A binder to this site on the [CysO sulfur-carrier protein]-S-L-cysteine hydrolase of Candidatus Hakubella thermalkaliphila faced a mixed chemical problem. Aromatic and aliphatic side chains lay among acidic and basic ones, so nonpolar surface had to be covered without stranding charges away from water. Every structure and outcome described here was computed, and none was measured.

Target sequence: MLRIRPEHIKQIIEHARREHPLECCGFLVGKDNEALKVYEMSNVDKSRTTYLMDPREQLQVYKQMEKDGTEIVGIYHSHPHSEAFPSPTDLRKVFYEDVYYLIVSLSDWDRPTVRVFKLIDSKIKEEEMVEIG

Starting minibinder, 72 residues: MTKKQLKKRKKKFEKQLKKKTKRMKKLGLKNAKPYEDFYKNVKKKEVTTEEELYKLLLAMQLFAQKYPDDNQ

In silico complex, binder last:
């Protein structure tokens, strides 16, 4: 299960709303399945249906993780127009495999949905998200 | 980042590529061969500077876009 603070979920939703109708993306960084910090990343695809986190920004996050003794716990992205569930494209583009994938859907703008998955060996396993703090 | 930290991060990418290549071969996916060739090339390279790590990350992401792992 992924442990995350309500303020970080709010930050992710606000990021998704700001980038609408384009997909947003970012890192969840922390330790032991707990997200301690959200890094909002630029989507270099600038696409409504795909995302690719900026590699230079990823490098800066790696540098900060080395300083903080933290690791990538998860990756998030938004679906501006579809449900919070991995698309075939999402499965094809899995780069980080041993992390949580958090998907925000804005298909209902006023009531965003957030779901969390593990995407291992081309299998989708929905995971629980526990709000802490 | 120190040279030790850079090598550690590169090794994580190598392991990730090796695992993905192995899975694609097991599943008979058409891009398994390109992935194997890419993995072998990455394994040979040294990464001792942040610029080299950036170039590796960019190459891996561009490669994944060109060679999806799902066909058939």
């Amino acid at each position: 299960m992924l442990r995350i603070r309500p303020e970080h979920i709010k930050q992710i939703i606000e990021h998704a709303r700001r980038e609408h109708p384009l997909e947003c993306c970012g890192f969840l960084v922390g330790k032991d399945n707990e997200a301690l910090k959200v890094y909002e990343m630029s989507n270099v695809d600038k696409s409504r249906t795909t995302y690719l986190m900026d590699p230079r920004e990823q490098l800066q996050v790696y540098k900060q993780m080395e300083k903080d003794g933290t690791e990538i716990v998860g990756i998030y992205h938004s679906h501006p127009h579809s449900e919070a569930f991995p698309s075939p494209t999402d499965l094809r583009k899995v780069f980080y495999e041993d992390v949580y994938y958090l998907i925000v859907s804005l298909s209902d703008w006023d009531r965003p949905t957030v779901r969390v998955f593990k995407l291992i060996d081309s299998k989708i396993k929905e995971e629980e998200m526990v709000e802490i703090g | 980042m120190t040279k030790k930290q850079l090598k550690k991060r590169k090794k994580k990418f190598e392991k990730q590529l090796k695992k993905k290549t192995k899975r694609m071969k097991k599943l008979g996916l058409k891009n398994a061969k390109p992935y194997e060739d890419f993995y072998k090339n990455v394994k040979k390279k040294e990464v001792t500077t942040e610029e080299e790590l950036y170039k590796l990350l960019l190459a891996m992401q561009l490669f994944a876009q060109k060679y999806p792992d799902d066909n058939q």

The starting design met the target mainly through helices 1 and 3, with further contacts from both terminal loops. Each variant was made from the current lead, initially this design, and compared with it.

The L27H change in helix 1 was predicted to be harmless, with no gain, and was not kept. Neither leucine nor histidine made a lasting contact with the target. Exchanging a hydrocarbon side chain for a polar ring presumably mattered little because the position lay outside the interface.

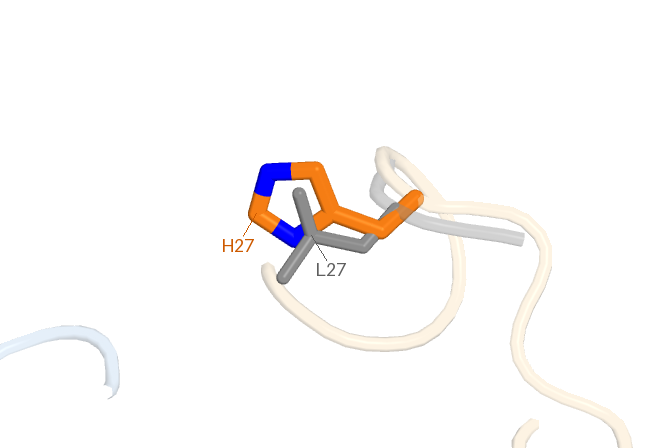
L27H, with the old side chain in gray and the new in orange; target residues, blue in these close-ups, are too distant to appear here. Each close-up shows one of several predicted models, with close polar atoms joined by dashes; the text follows the consensus of the predictions, so the two can differ.

E51D, in helix 3, was also predicted to be neutral, leaving the starting design as the current lead. The glutamate had only grazed target R56, and the aspartate, shorter by one methylene, had no steady partner. So marginal a contact apparently cost little to lose.

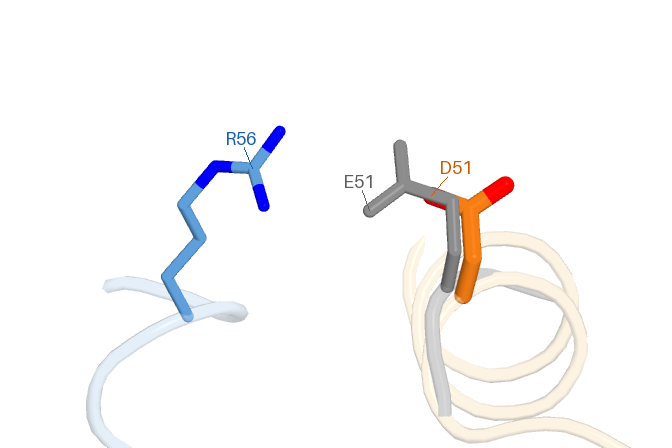
E51D, shown with target R56.

For F13S in helix 1, the predicted effect was severely harmful, and the change was rejected. The phenylalanine had rested against target Y62 and F95, whereas the serine variant could not be placed on the target with confidence. A small hydroxyl side chain cannot cover two aromatic rings as a phenyl group can, which suggested that the change had removed a central hydrophobic anchor.

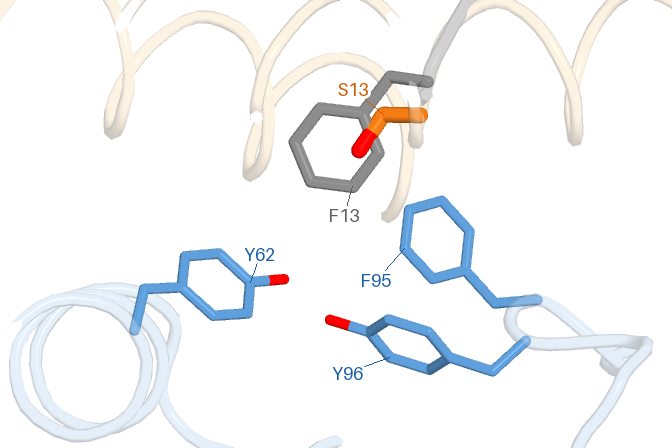
F13S, with the variant laid onto the earlier design's pose beside target Y62, F95 and Y96.

The helix 3 change L58Q was predicted to be helpful, and this variant became the current lead. The leucine had brushed target P55, while the glutamine made no persistent target contact, so the contacts did not explain the gain. One possibility was that a polar amide suited a position that the target left largely uncovered.

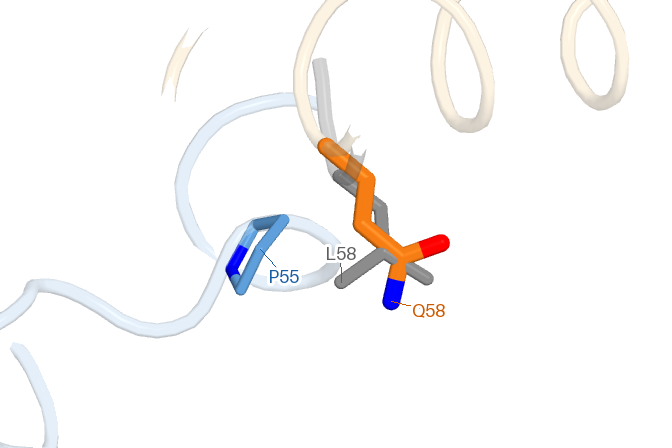
L58Q, shown with target P55.

R9Q in helix 1 was predicted to be harmful and was dropped. The arginine had lain against target Y62 and formed salt bridges with target E66 and E71. Glutamine preserved the tyrosine contact but, being uncharged, could form neither ion pair. The positive charge therefore seemed to be what this acidic part of the target required beyond simple packing.

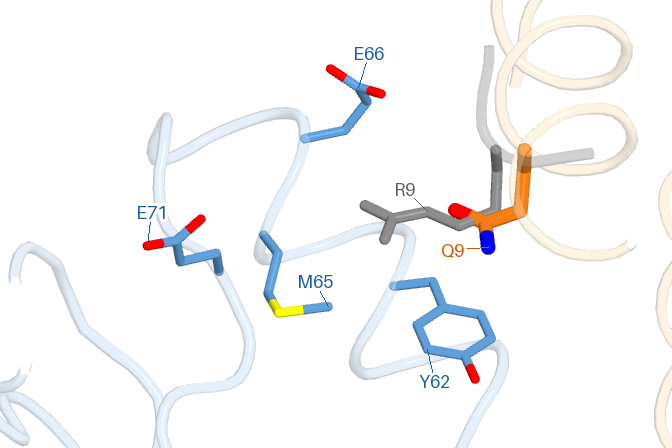
R9Q, shown with target Y62, M65, E66 and E71.

In the C-terminal loop, D70L made no appreciable difference to the prediction and was not adopted. The aspartate in the current lead had only skimmed target R92 and S122, while leucine settled against both and against target L91. The added packing brought no net benefit, perhaps because a loop so near the chain end was too mobile to profit from it.

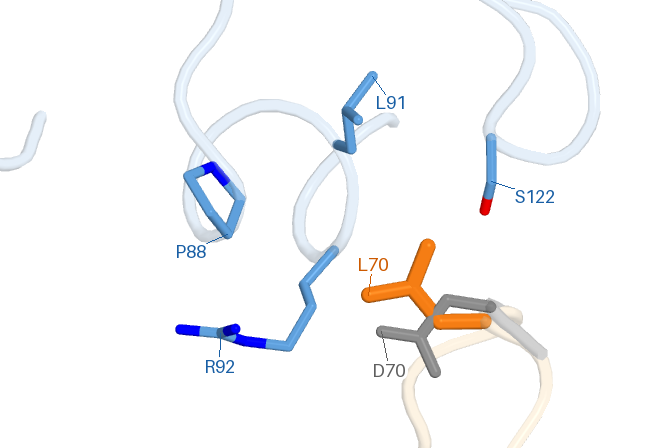
D70L, shown with target P88, L91, R92 and S122.

The neighbouring loop change D69T was predicted to be harmless but no improvement, and the current lead stood. The aspartate had made a backbone hydrogen bond to target S122 while sitting near the like charge of target E97. Threonine had neither interaction and touched target R92 only lightly. Relief of repulsion may have offset the lost hydrogen bond, or both may have been unimportant.

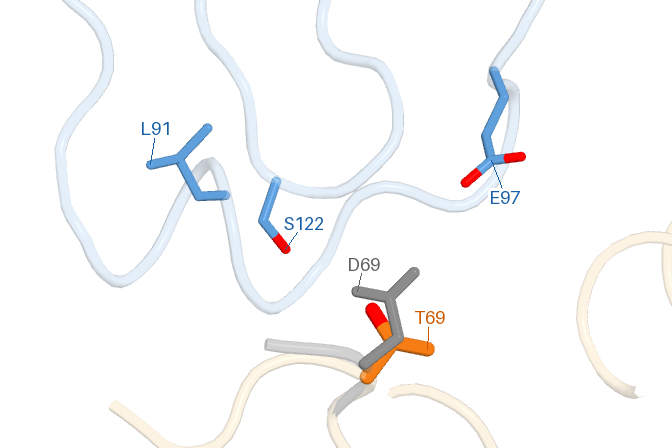
D69T, shown with target L91, E97 and S122.

Y54E, in helix 3, had a neutral predicted effect and was not retained. Like the tyrosine, the glutamate lay against target P55 and R56, and it added a salt bridge to that arginine. However, binder E51 lost its own salt bridge to target R56, so one ion pair effectively replaced another. Binder E50 also gained contact with target L59, while binder L57 lost contact with target Q58. These exchanges plausibly cancelled, and the aromatic ring appeared dispensable.

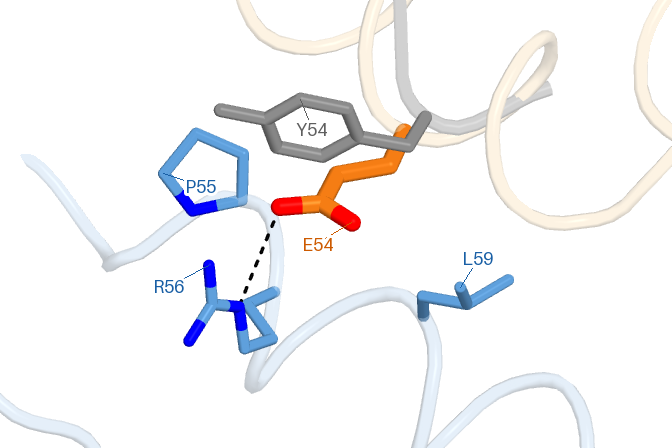
Y54E, shown with target P55, R56 and L59.

The E50P change in helix 3 was predicted to be strongly harmful and was discarded. The glutamate had both lain alongside target K63 and paired with its charge, but with proline no reliable bound arrangement emerged. Proline removes the carboxylate, lacks a backbone amide hydrogen and restricts the chain's geometry. Loss of the salt bridge, distortion of the helix or both could thus have been responsible.

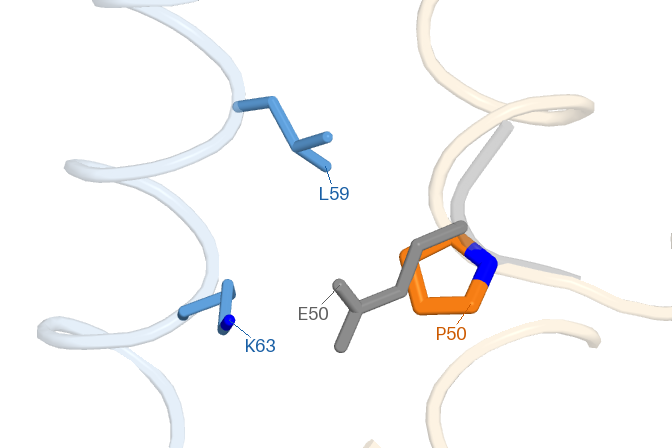
E50P, with the variant laid onto the earlier design's pose beside target L59 and K63.

Y54L in helix 3 was predicted to be helpful, and it joined L58Q in the current lead. Leucine kept the tyrosine's contacts with target P55 and R56. Elsewhere, binder Q58 came to rest against target P55, and binder E51 lost its salt bridge to target R56. Because tyrosine, glutamate and leucine all reached the same target residues, the advantage probably lay in the fit. A compact nonpolar side chain may have matched the proline ring and the aliphatic stem of the arginine better than a bulky ring or an acid did.

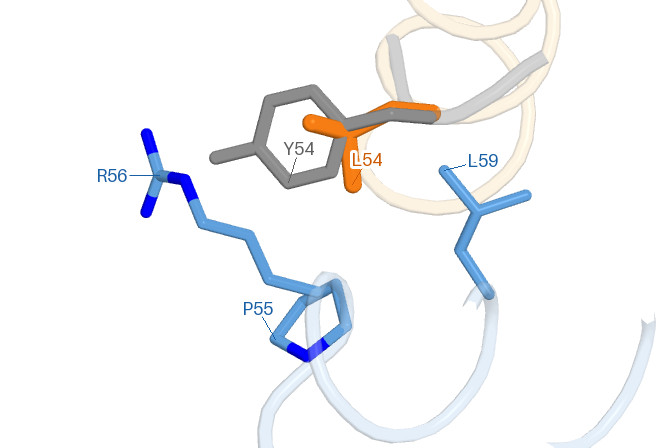
Y54L, shown with target P55, R56 and L59.

With K26R in helix 1, the prediction was essentially unchanged, and lysine stayed. The lysine had no consistent target partner, whereas arginine reached target D121 and formed a salt bridge. At the same time, binder F13 lost its contact with target F95. An ion pair gained at the edge of the site may have been paid for by poorer aromatic packing nearer the centre.

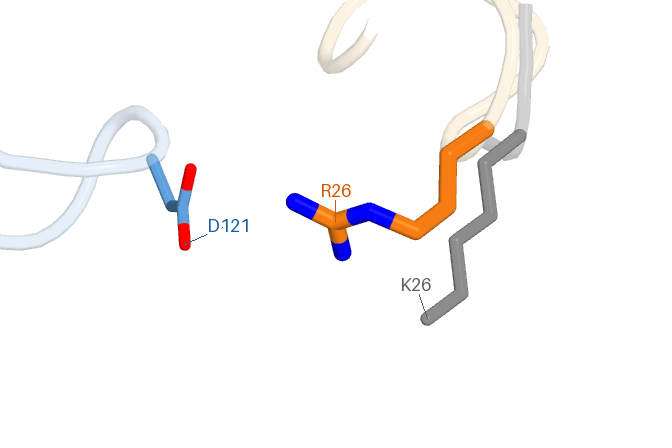
K26R, shown with target D121.

E50D in helix 3 was predicted to be harmless, although it did not displace the current lead. Aspartate maintained both the packing and the salt bridge with target K63, and binder D69 no longer sat close to the like charge of target E97. Together with the proline result, this suggested that side-chain length was flexible here when the acid and an ordinary backbone were preserved.

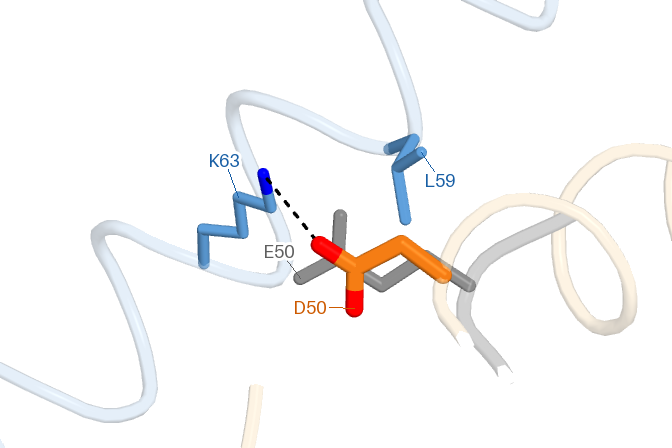
E50D, shown with target L59 and K63.

Farther along helix 3, A64I was predicted to be helpful and was carried forward with L58Q and Y54L. The alanine methyl group had scarcely reached target R92, whereas isoleucine fitted against target K93 and F95. The larger branched side chain probably filled unused space beside the lysine's hydrocarbon stem and the phenyl ring, extending the nonpolar cover that binder F13, L57 and M60 gave to target F95.

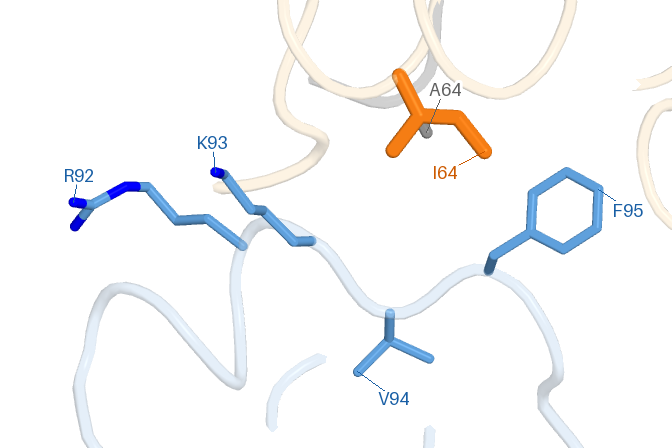
A64I, shown with target R92, K93, V94 and F95.

At the N-terminus, M1K was predicted to be very harmful, so methionine was retained. The methionine had leaned on target K63, while lysine found no stable contact. Helix 1 contacts also shifted: binder R9 moved its packing from target Y62 to K63 and E66, and binder K12 took up contact with target Y62. Binder Q5 parted from target E66, and binder F13 from target F95. Repulsion between the new lysine and target K63 may have unsettled the helix, spreading the damage well beyond the changed residue.

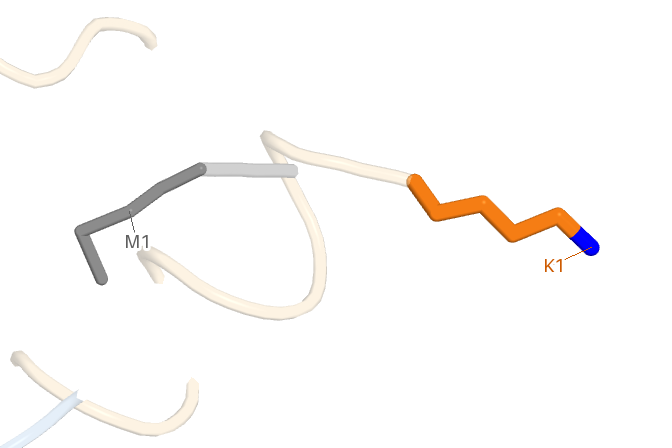
M1K, with the old binder laid onto the new pose and no target residue near enough to be drawn.

The C-terminal loop change D70E was predicted to be neutral and was not taken up. In the current lead, the aspartate lay against target R92 and formed a salt bridge with it, and glutamate did the same. Binder Q16 lost its hydrogen bond to the backbone of target F95 without evident net cost. Since leucine had also been tolerated in an earlier lead, position 70 appeared to be permissive.

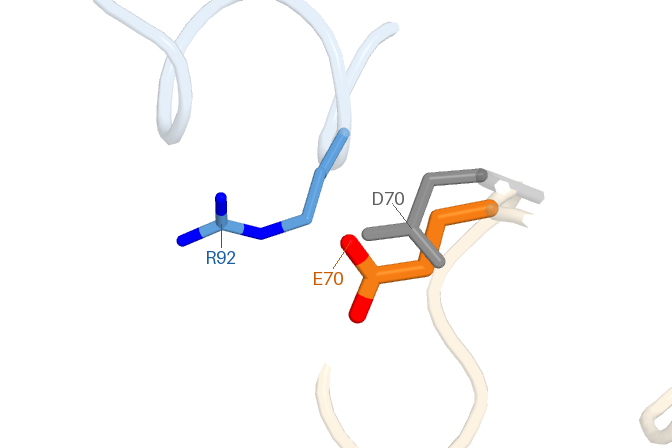
D70E, shown with target R92.

D69A, in the same loop, was predicted to be harmless without being useful, and the current lead was kept. The aspartate had made only glancing contacts with target L91, R92 and S122, and alanine retained just the one with R92. As with threonine, removing the carboxylate had little effect, implying that this side chain contributed little.

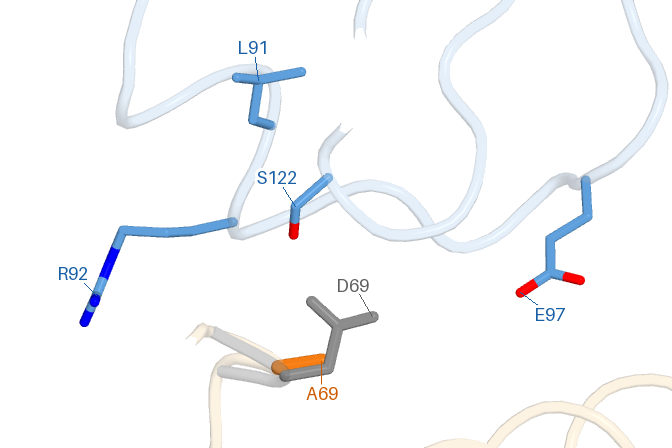
D69A, shown with target L91, R92, E97 and S122.

The best design overall combined Y54L, L58Q and A64I, all in helix 3. It was predicted to be far better than the starting design, and its interface was modelled with confidence.

Final sequence: MTKKQLKKRKKKFEKQLKKKTKRMKKLGLKNAKPYEDFYKNVKKKEVTTEEELLKLLQAMQLFIQKYPDDNQ

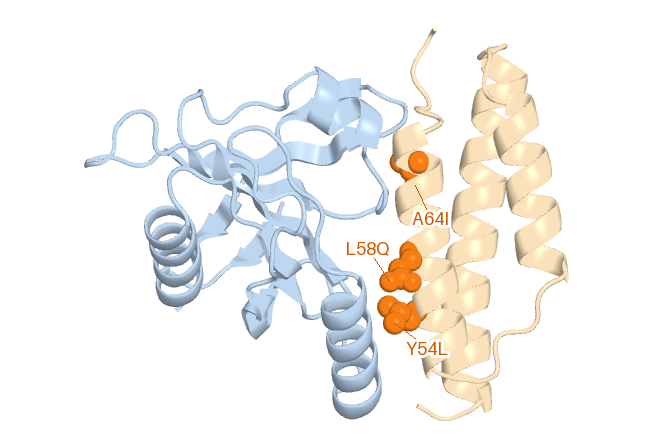
The whole final complex, with the target in pale blue, the binder in pale orange and the side chains changed by Y54L, L58Q and A64I as orange spheres.

Taken together, the predictions favored a nonpolar centre bordered by complementary charges. That centre called for a large hydrophobic residue such as binder F13 against target Y62 and F95, with binder L57, M60 and I64 also covering target F95. Leucine was preferred at binder position 54, against target P55 and R56, and glutamine over leucine at nearby position 58. At the border, the predictions favored arginine at binder position 9 for target E66, and either acid at position 50 with methionine at position 1 for target K63. The substitutions tried at binder positions 26, 27, 51, 69 and 70 offered little, even when they added contacts. The binder changes to avoid were a small polar residue at position 13, loss of the charge at 9, proline at 50 and lysine at 1.